Interviewer: The target is cytidine deaminase: METRKINIEFEEYNGIDETNPDTSNLIIKAVEATKTAYAPYSLFRVGAAVRLNTGEIIMGSNQENIAYPSGLCAERVALFSAAAQHPEANIEAIAVTASHDFEENDEVFSPCGACRQVMAEFEQRSGKEISIIINSPDGKVRVFKGVKQLLPFSFNSPGLNKSKRNK

The starting minibinder is: RPADLTPQQVEIVRNAKEAGVPPEMIRRLGRHNGAMAEFADVAEEYPDDSFDDVLRIFRERRRR

Computed backbone of the complex, before any changes:
Amino acid sequence: METRKINIEFEEYNGIDETNPDTSNLIIKAVEATKTAYAPYSLFRVGAAVRLNTGEIIMGSNQENIAYPSGLCAERVALFSAAAQHPEANIEAIAVTASHDFEENDEVFSPCGACRQVMAEFEQRSGKEISIIINSPDGKVRVFKGVKQLLPFSFNSPGLNKSKRNK
Amino acid sequence: RPADLTPQQVEIVRNAKEAGVPPEMIRRLGRHNGAMAEFADVAEEYPDDSFDDVLRIFRERRRR
């Protein structure tokens, strides 16, 4: 038995004004997206903005449901909408941000495991890494180059991918 | 020598205000301190004013 190590790397900025203009603009779009969130159960509004290789930006916001499993996170709203509207484009980056309507809380924020797996699927489809930008309530901006920095062991089995198995 | 907004910070607060981002969220983007947070304080006091007017008021206050 051997112990193995995997290194996780990310960039950390003390604020949006330390990021480059493409990153700061995508964060602003994610903040704008929080306005349309439907979060009566958590009061936790999340906004996401996806930038495509075409330069287009697709926004999404979390849509909760009284039957919680029927809700959808902001990241998946934006990602699925981007794929549906622009099936030929690749996702370059996604920015995610949160606001809390009734409690001030400077907790560190990151995408849920399901959203990380969805991002991993989009990377596999395109063969290109996605930059994941997290505008955290603690005031930090964190940038992860590739989903592997957030999900080092994603669910992936070449044997389950029938389209690639046969070629 | 007041800390004015850098050119990048001007674009950030302009884009945020024009997108309808509330002053409280602009303040959070500025980490509740610094020039962007002070801009947000002025924007909250003058919620109906344009970006250019808020920026002018912000700069006048920093000269005092």
């Amino acid at each position: 038995m051997e112990t193995r190590k995997i290194n996780i790397e990310f960039e950390e900025y003390n604020g949006i004004d330390e990021t480059n203009p493409d990153t700061s603009n995508l964060i602003i779009k994610a903040v704008e997206a929080t306005k349309t969130a439907y979060a009566p159960y958590s009061l936790f509004r999340v906004g996401a903005a996806v930038r495509l290789n075409t330069g287009e930006i697709i926004m999404g916001s979390n849509q909760e449901n009284i039957a919680y499993p029927s809700g959808l996170c902001a990241e998946r709203v934006a990602l699925f909408s981007a794929a549906a509207q622009h099936p030929e484009a690749n996702i370059e980056a996604i920015a995610v941000t949160a606001s809390h309507d009734f409690e001030e809380n400077d907790e560190v924020f990151s995408p849920c495991g399901a959203c990380r797996q969805v991002m991993a699927e989009f990377e596999q489809r395109s063969g290109k890494e996605i930059s994941i930008i997290i505008n955290s309530p603690d005031g930090k901006v964190r940038v992860f180059k590739g989903v592997k920095q957030l999900l080092p062991f994603s669910f992936n089995s070449p044997g389950l991918n029938k389209s690639k198995r046969n070629k | 020598r007041p800390a004015d907004l850098t050119p990048q910070q001007v674009e950030i607060v302009r884009n945020a205000k024009e997108a309808g981002v509330p002053p409280e969220m602009i303040r959070r983007l500025g980490r509740h301190n610094g020039a962007m947070a002070e801009f947000a304080d002025v924007a909250e006091e003058y919620p109906d004013d344009s970006f250019d007017d808020v920026l002018r008021i912000f700069r006048e206050r920093r000269r005092r």

Designer: All structures and binding effects here are computed predictions, not laboratory measurements.

Interviewer: How does the binder fare with Arg28Leu/Met36Lys?

Designer: It ranks far lower, so the start remains the working design. Binder Arg28 grazes target Ser99, His100 and Glu104, while binder Met36 rests against target Asp17. The variant has no reliable pose, leaving the cause unclear.

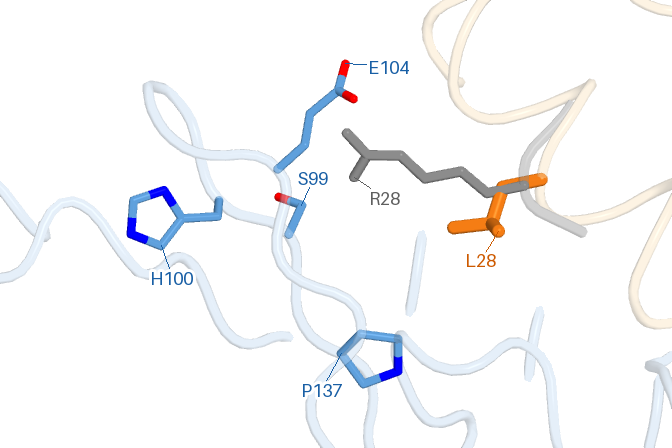
Arg28Leu overlaid on the earlier pose near target Ser99, His100 and Glu104, with the old side chain gray, the new orange and target residues blue. In every panel, a dashed line is a polar contact in that particular model; the text goes by what most predictions agree on, which may be fewer bonds.

Interviewer: What about Asn15Arg, in the first helix?

Designer: It is predicted to boost binding and is kept. Asparagine only brushes target Asn25 and Ile28. Arginine, probably through its longer reach, packs against both and hydrogen-bonds to Asn25.

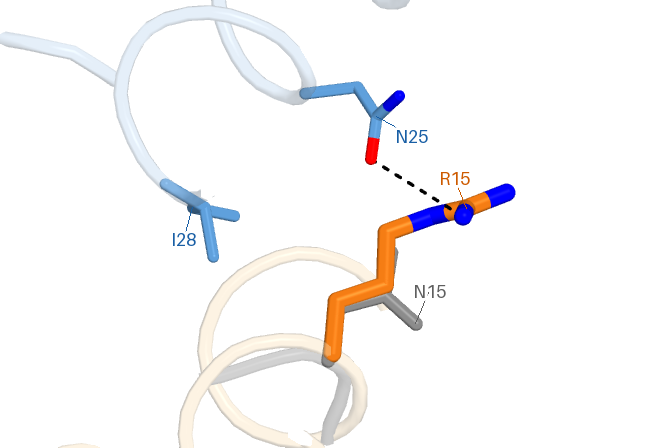
Asn15Arg beside target Asn25 and Ile28.

Interviewer: And Glu11Asp/Arg15Glu/Ala19Leu?

Designer: That ranks lower and is dropped. Binder Glu11 has no steady contact, and Ala19 meets target Glu32 and Lys35. Losing the arginine's hold on target Asn25 and Ile28 may matter, but the swaps come together and the new pose is uncertain.

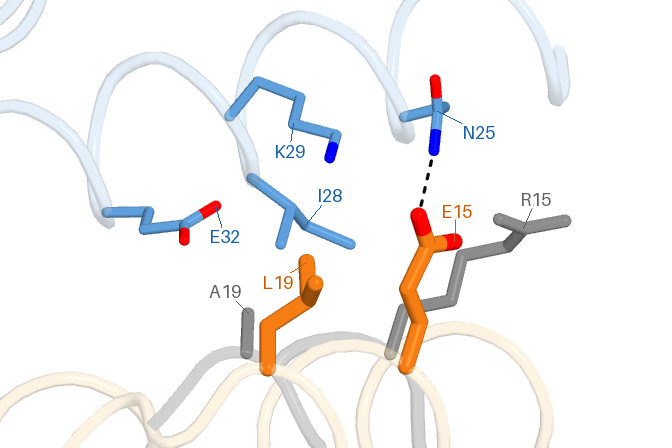
Ala19Leu and Arg15Glu with target Asn25, Ile28 and Glu32.

Interviewer: What does Gln8Arg/Val21Ile/Asn33Ser do?

Designer: It is expected to help and becomes the working design. Binder Arg8 keeps glutamine's hydrogen bond to the target Thr19 backbone, trading contact with target Asp17 for packing on Pro21 and a bond to Ser24. The larger binder Ile21 reaches target Glu32 as well as Val31, while position 33 stays off the interface. No single swap can take the credit.

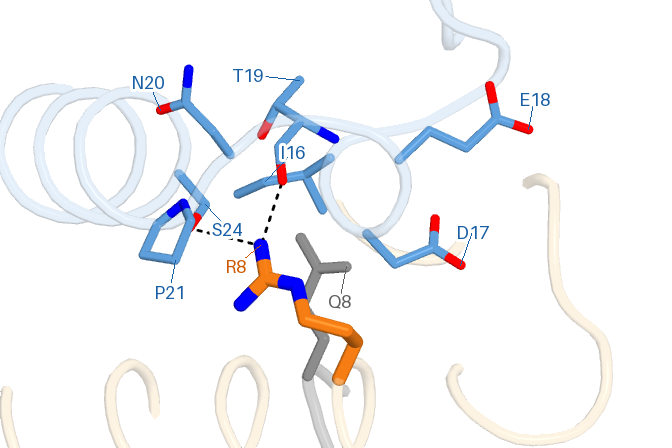
Gln8Arg among target Asp17, Thr19, Pro21 and Ser24.

Interviewer: How about two aromatics, Arg15Tyr/Ala19Phe?

Designer: They are predicted to diminish binding sharply, and neither stays. Tyrosine touches target Ile28, as arginine does, plus Asn25. Alanine now only skims target Glu32 and Lys35, whereas phenylalanine's backbone bonds to Lys35. These contacts don't explain the drop.

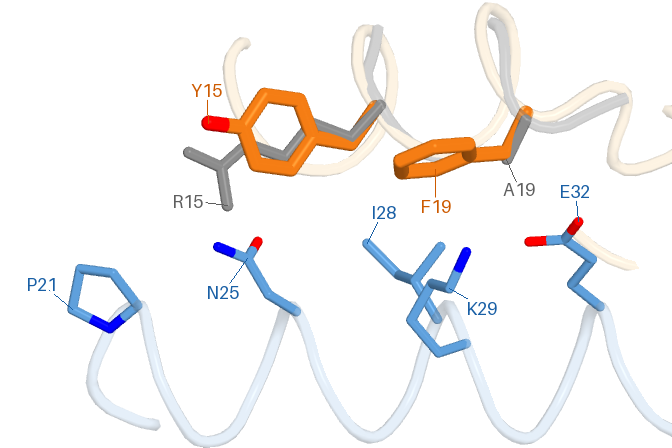
Arg15Tyr/Ala19Phe facing target Asn25, Ile28 and Glu32.

Interviewer: Where does Arg8His/Arg28Gln land?

Designer: It ranks much lower, so both arginines remain. In the working design, binder Arg8 hydrogen-bonds to target Thr19 and Ser24, and binder Arg28 to target Ser99 and His100. Shorter side chains may not span those gaps, though the variant cannot be placed reliably.

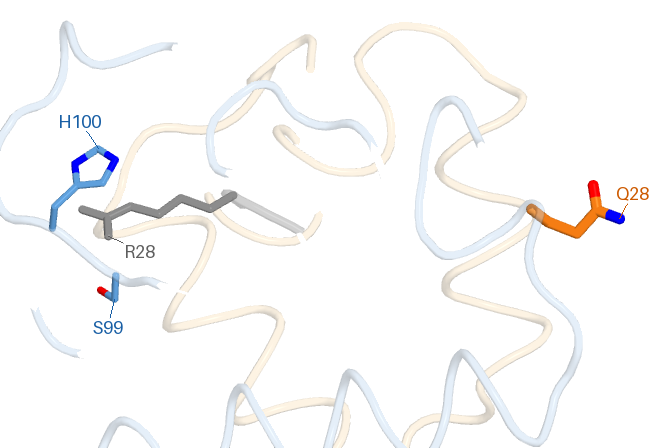
Arg28Gln overlaid on the earlier pose near target Ser99 and His100.

Interviewer: What comes of Met25Glu/His32Asn?

Designer: This pair ranks higher and carries forward. In the binder's second helix, Glu25 retains methionine's packing on target Val31 and adds a hydrogen bond to Ser99, whose hydroxyl suits a carboxylate. In the following loop, Asn32 gives up histidine's bond to target Asp17 for bonds to the backbones of target Asn14 and Asp138. Either swap could be responsible.

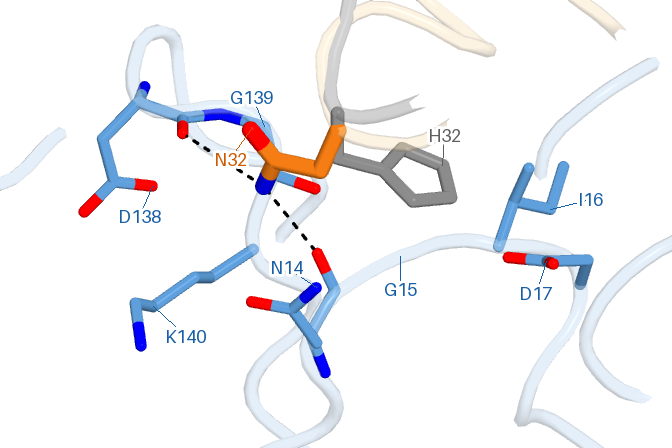
His32Asn amid target Asn14, Asp17, Asp138 and Gly139.

Interviewer: And Ile21Trp alone?

Designer: It is expected to hurt badly and is discarded. Isoleucine sits against target Ile28 and Val31, a hydrophobic patch. Tryptophan yields no dependable pose, perhaps because its rings are too bulky there.

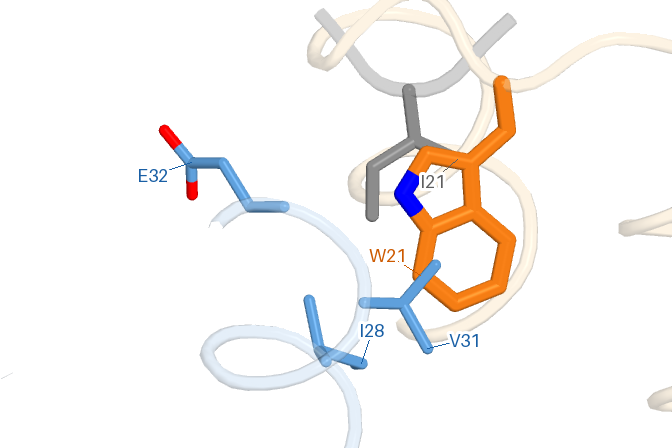
Ile21Trp by target Ile28, Val31 and Glu32.

Interviewer: What happens with Ile12Arg?

Designer: The design ranks far lower, so isoleucine stays. It nestles against target Ile16, Asp17 and Ser24. Burying a long, charged side chain there is probably costly, and no clear pose emerges.

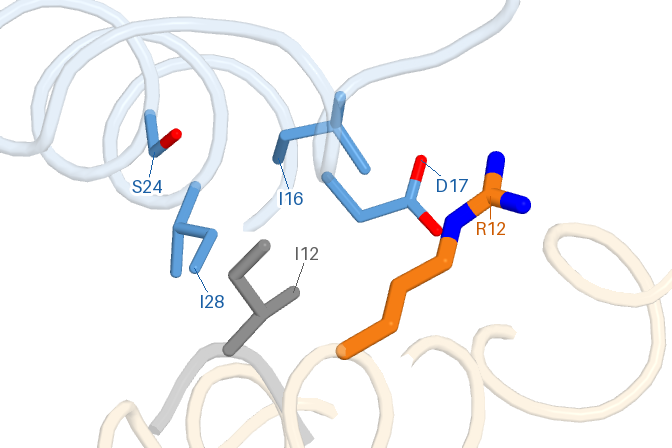
Ile12Arg with target Ile16, Asp17, Ser24 and Ile28.

Interviewer: And Gln9Ala?

Designer: Predicted binding is about the same, and the working design stands. Glutamine packs against and hydrogen-bonds to target Asp17, which alanine hardly reaches, so that bond seems dispensable.

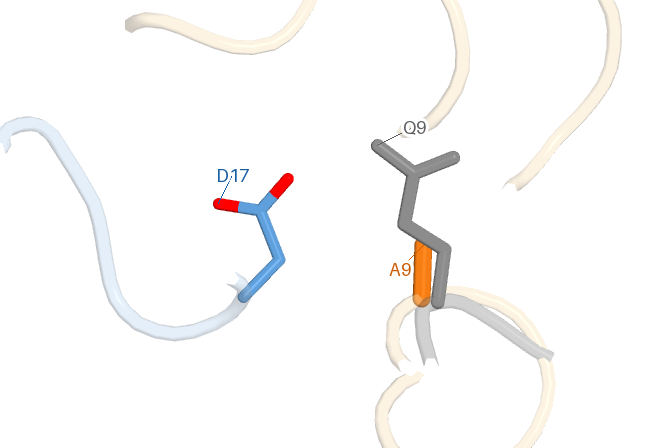
Gln9Ala next to target Asp17.

Interviewer: The next round is Lys17Tyr/Ala19Leu/Ala37Val. How does it do?

Designer: It is predicted to boost binding, and all three swaps are adopted. Binder Leu19 keeps alanine's backbone bond to target Lys35 and adds packing on Glu32, while binder Ile12 gains contact with target Ile28. Positions 17 and 37 make no steady target contact before or after. Leucine's extra surface may contribute, but it is not isolated here or in the earlier, lower-ranked trio.

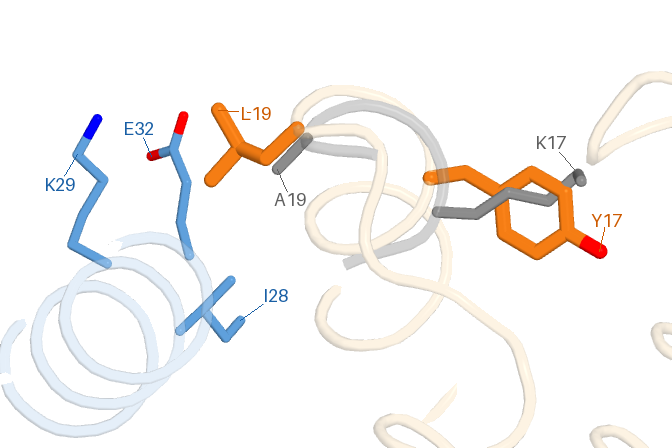
Ala19Leu and Lys17Tyr, shown with target Ile28, Lys29 and Glu32.

Interviewer: What about Leu19His/Ile21Pro/Leu29Val?

Designer: That ranks much lower and is set aside. Binder Leu19 lies against target Glu32, Ile21 against target Val31, and Leu29 against target Ile16 and Val31. The swaps may erode this packing, but the variant's placement is unreliable.

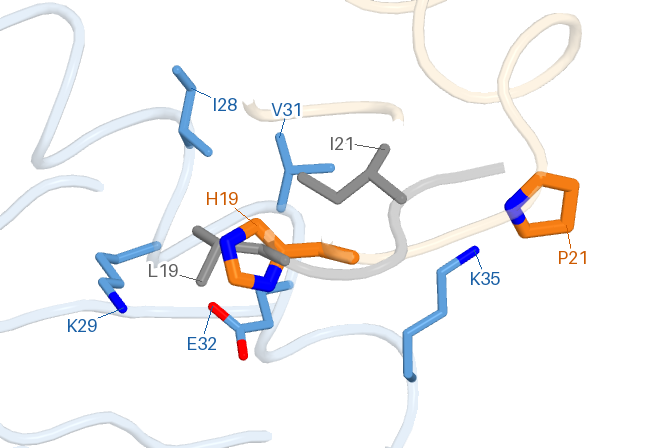
Leu19His and Ile21Pro near target Val31, Glu32 and Lys35.

Interviewer: And Ile21Pro by itself?

Designer: It is expected to hurt greatly too, so it could alone account for the previous drop. No trustworthy pose remains. Proline may lose the contact with target Val31 or distort the binder's loop, and isoleucine is retained.

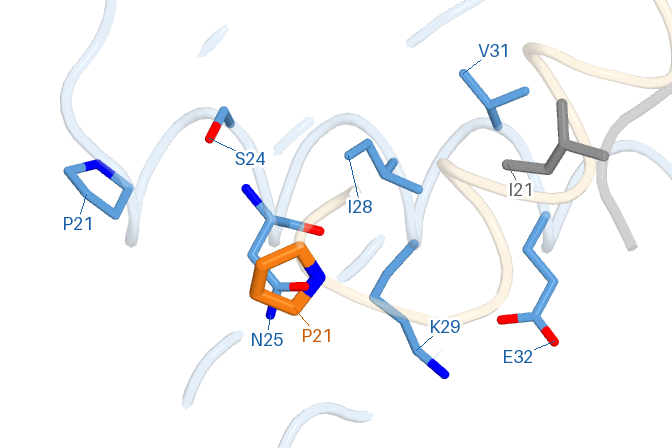
Ile21Pro overlaid on the earlier pose near target Ile28, Val31 and Glu32.

Interviewer: How does Ala16Arg compare?

Designer: It is predicted to diminish binding severely and is not kept. Alanine only just touches target Ile28, and arginine gives no settled pose. There may be room here only for something small.

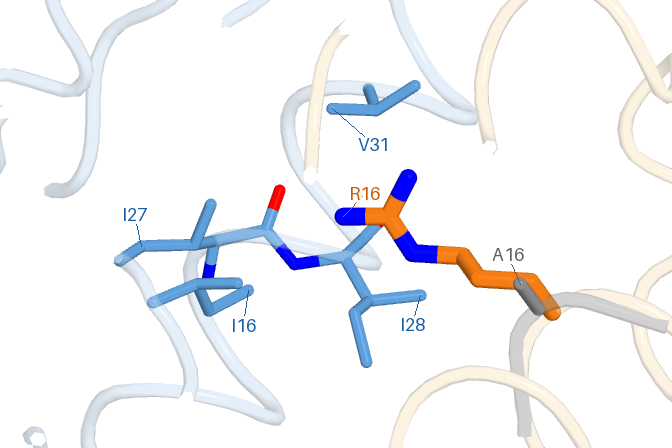
Ala16Arg overlaid on the earlier pose by target Ile16, Ile27, Ile28 and Val31.

Interviewer: What of Arg8Tyr/Ile12Gly?

Designer: The pair ranks far lower and is dropped. It removes the arginine that bonds to target Thr19 and Ser24 and the isoleucine covering target Ile16 and Ile28. Glycine may also loosen the helix. The pose is uncertain, and these effects cannot be separated.

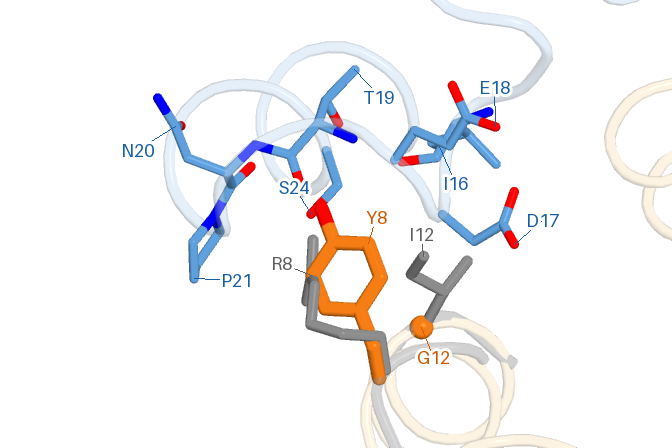
Arg8Tyr/Ile12Gly overlaid on the earlier pose with target Ile16, Thr19, Pro21 and Ser24.

Interviewer: And Gly20Asn, in the first loop?

Designer: It ranks about level, so glycine stays. Both residues bond to target Lys35 through their backbone, which probably explains why this swap matters little.

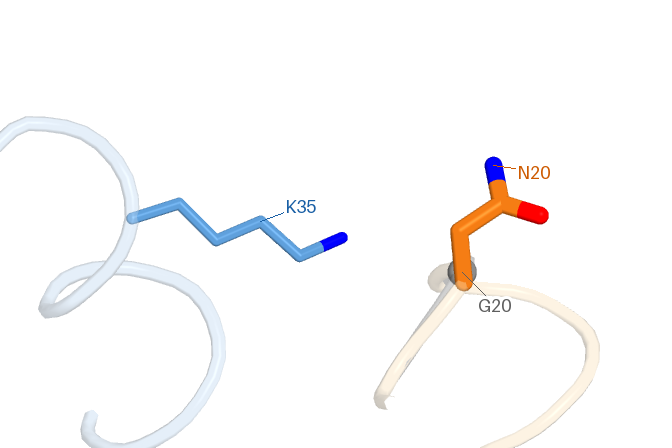
Gly20Asn beside target Lys35.

Interviewer: What does Ile21Asp/Pro22Gln/Arg28Ser give?

Designer: It is expected to hurt heavily and is left out. Binder Pro22 has no steady contact, and Arg28 only brushes target Ser99 and His100. Replacing isoleucine with a charge against target Val31 is a plausible cause, though the swaps are combined and no credible pose results.

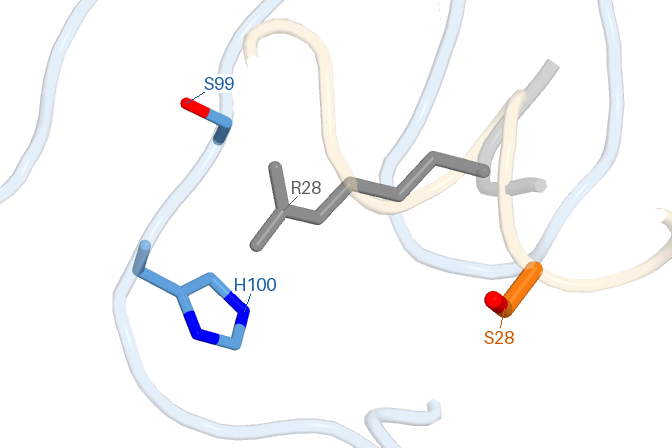
Arg28Ser near target Ser99 and His100.

Interviewer: Which design is best overall?

Designer: The working design from the Lys17Tyr/Ala19Leu/Ala37Val round, which also carries Gln8Arg, Asn15Arg, Val21Ile, Met25Glu, His32Asn and Asn33Ser. It ranks far higher than the start, with a confidently predicted interface: RPADLTPRQVEIVRRAYELGIPPEEIRRLGRNSGAMVEFADVAEEYPDDSFDDVLRIFRERRRR

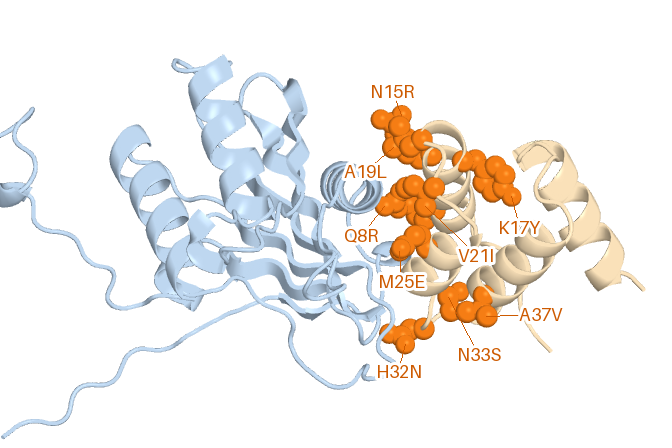
The final complex, with the target pale blue, the binder pale orange and side chains that differ from the start as orange spheres.

Interviewer: So what does this target want from a binder?

Designer: The predictions favor aliphatic side chains at binder positions 12, 21 and 29, covering target Ile16, Ile28 and Val31, with a small residue at 16. Around them, they favor hydrogen-bonding partners, most clearly binder Arg15 for target Asn25. Support from combined swaps extends to Arg8 for target Thr19 and Ser24, Glu25 for target Ser99, Asn32 for the target backbone at Asn14 and Asp138, and Leu19 for packing on target Glu32.

The binder tolerates alanine at 9 and asparagine at 20. The swaps most clearly to avoid, each predicted to diminish binding greatly by itself, are arginine at 12 or 16 and tryptophan or proline at 21.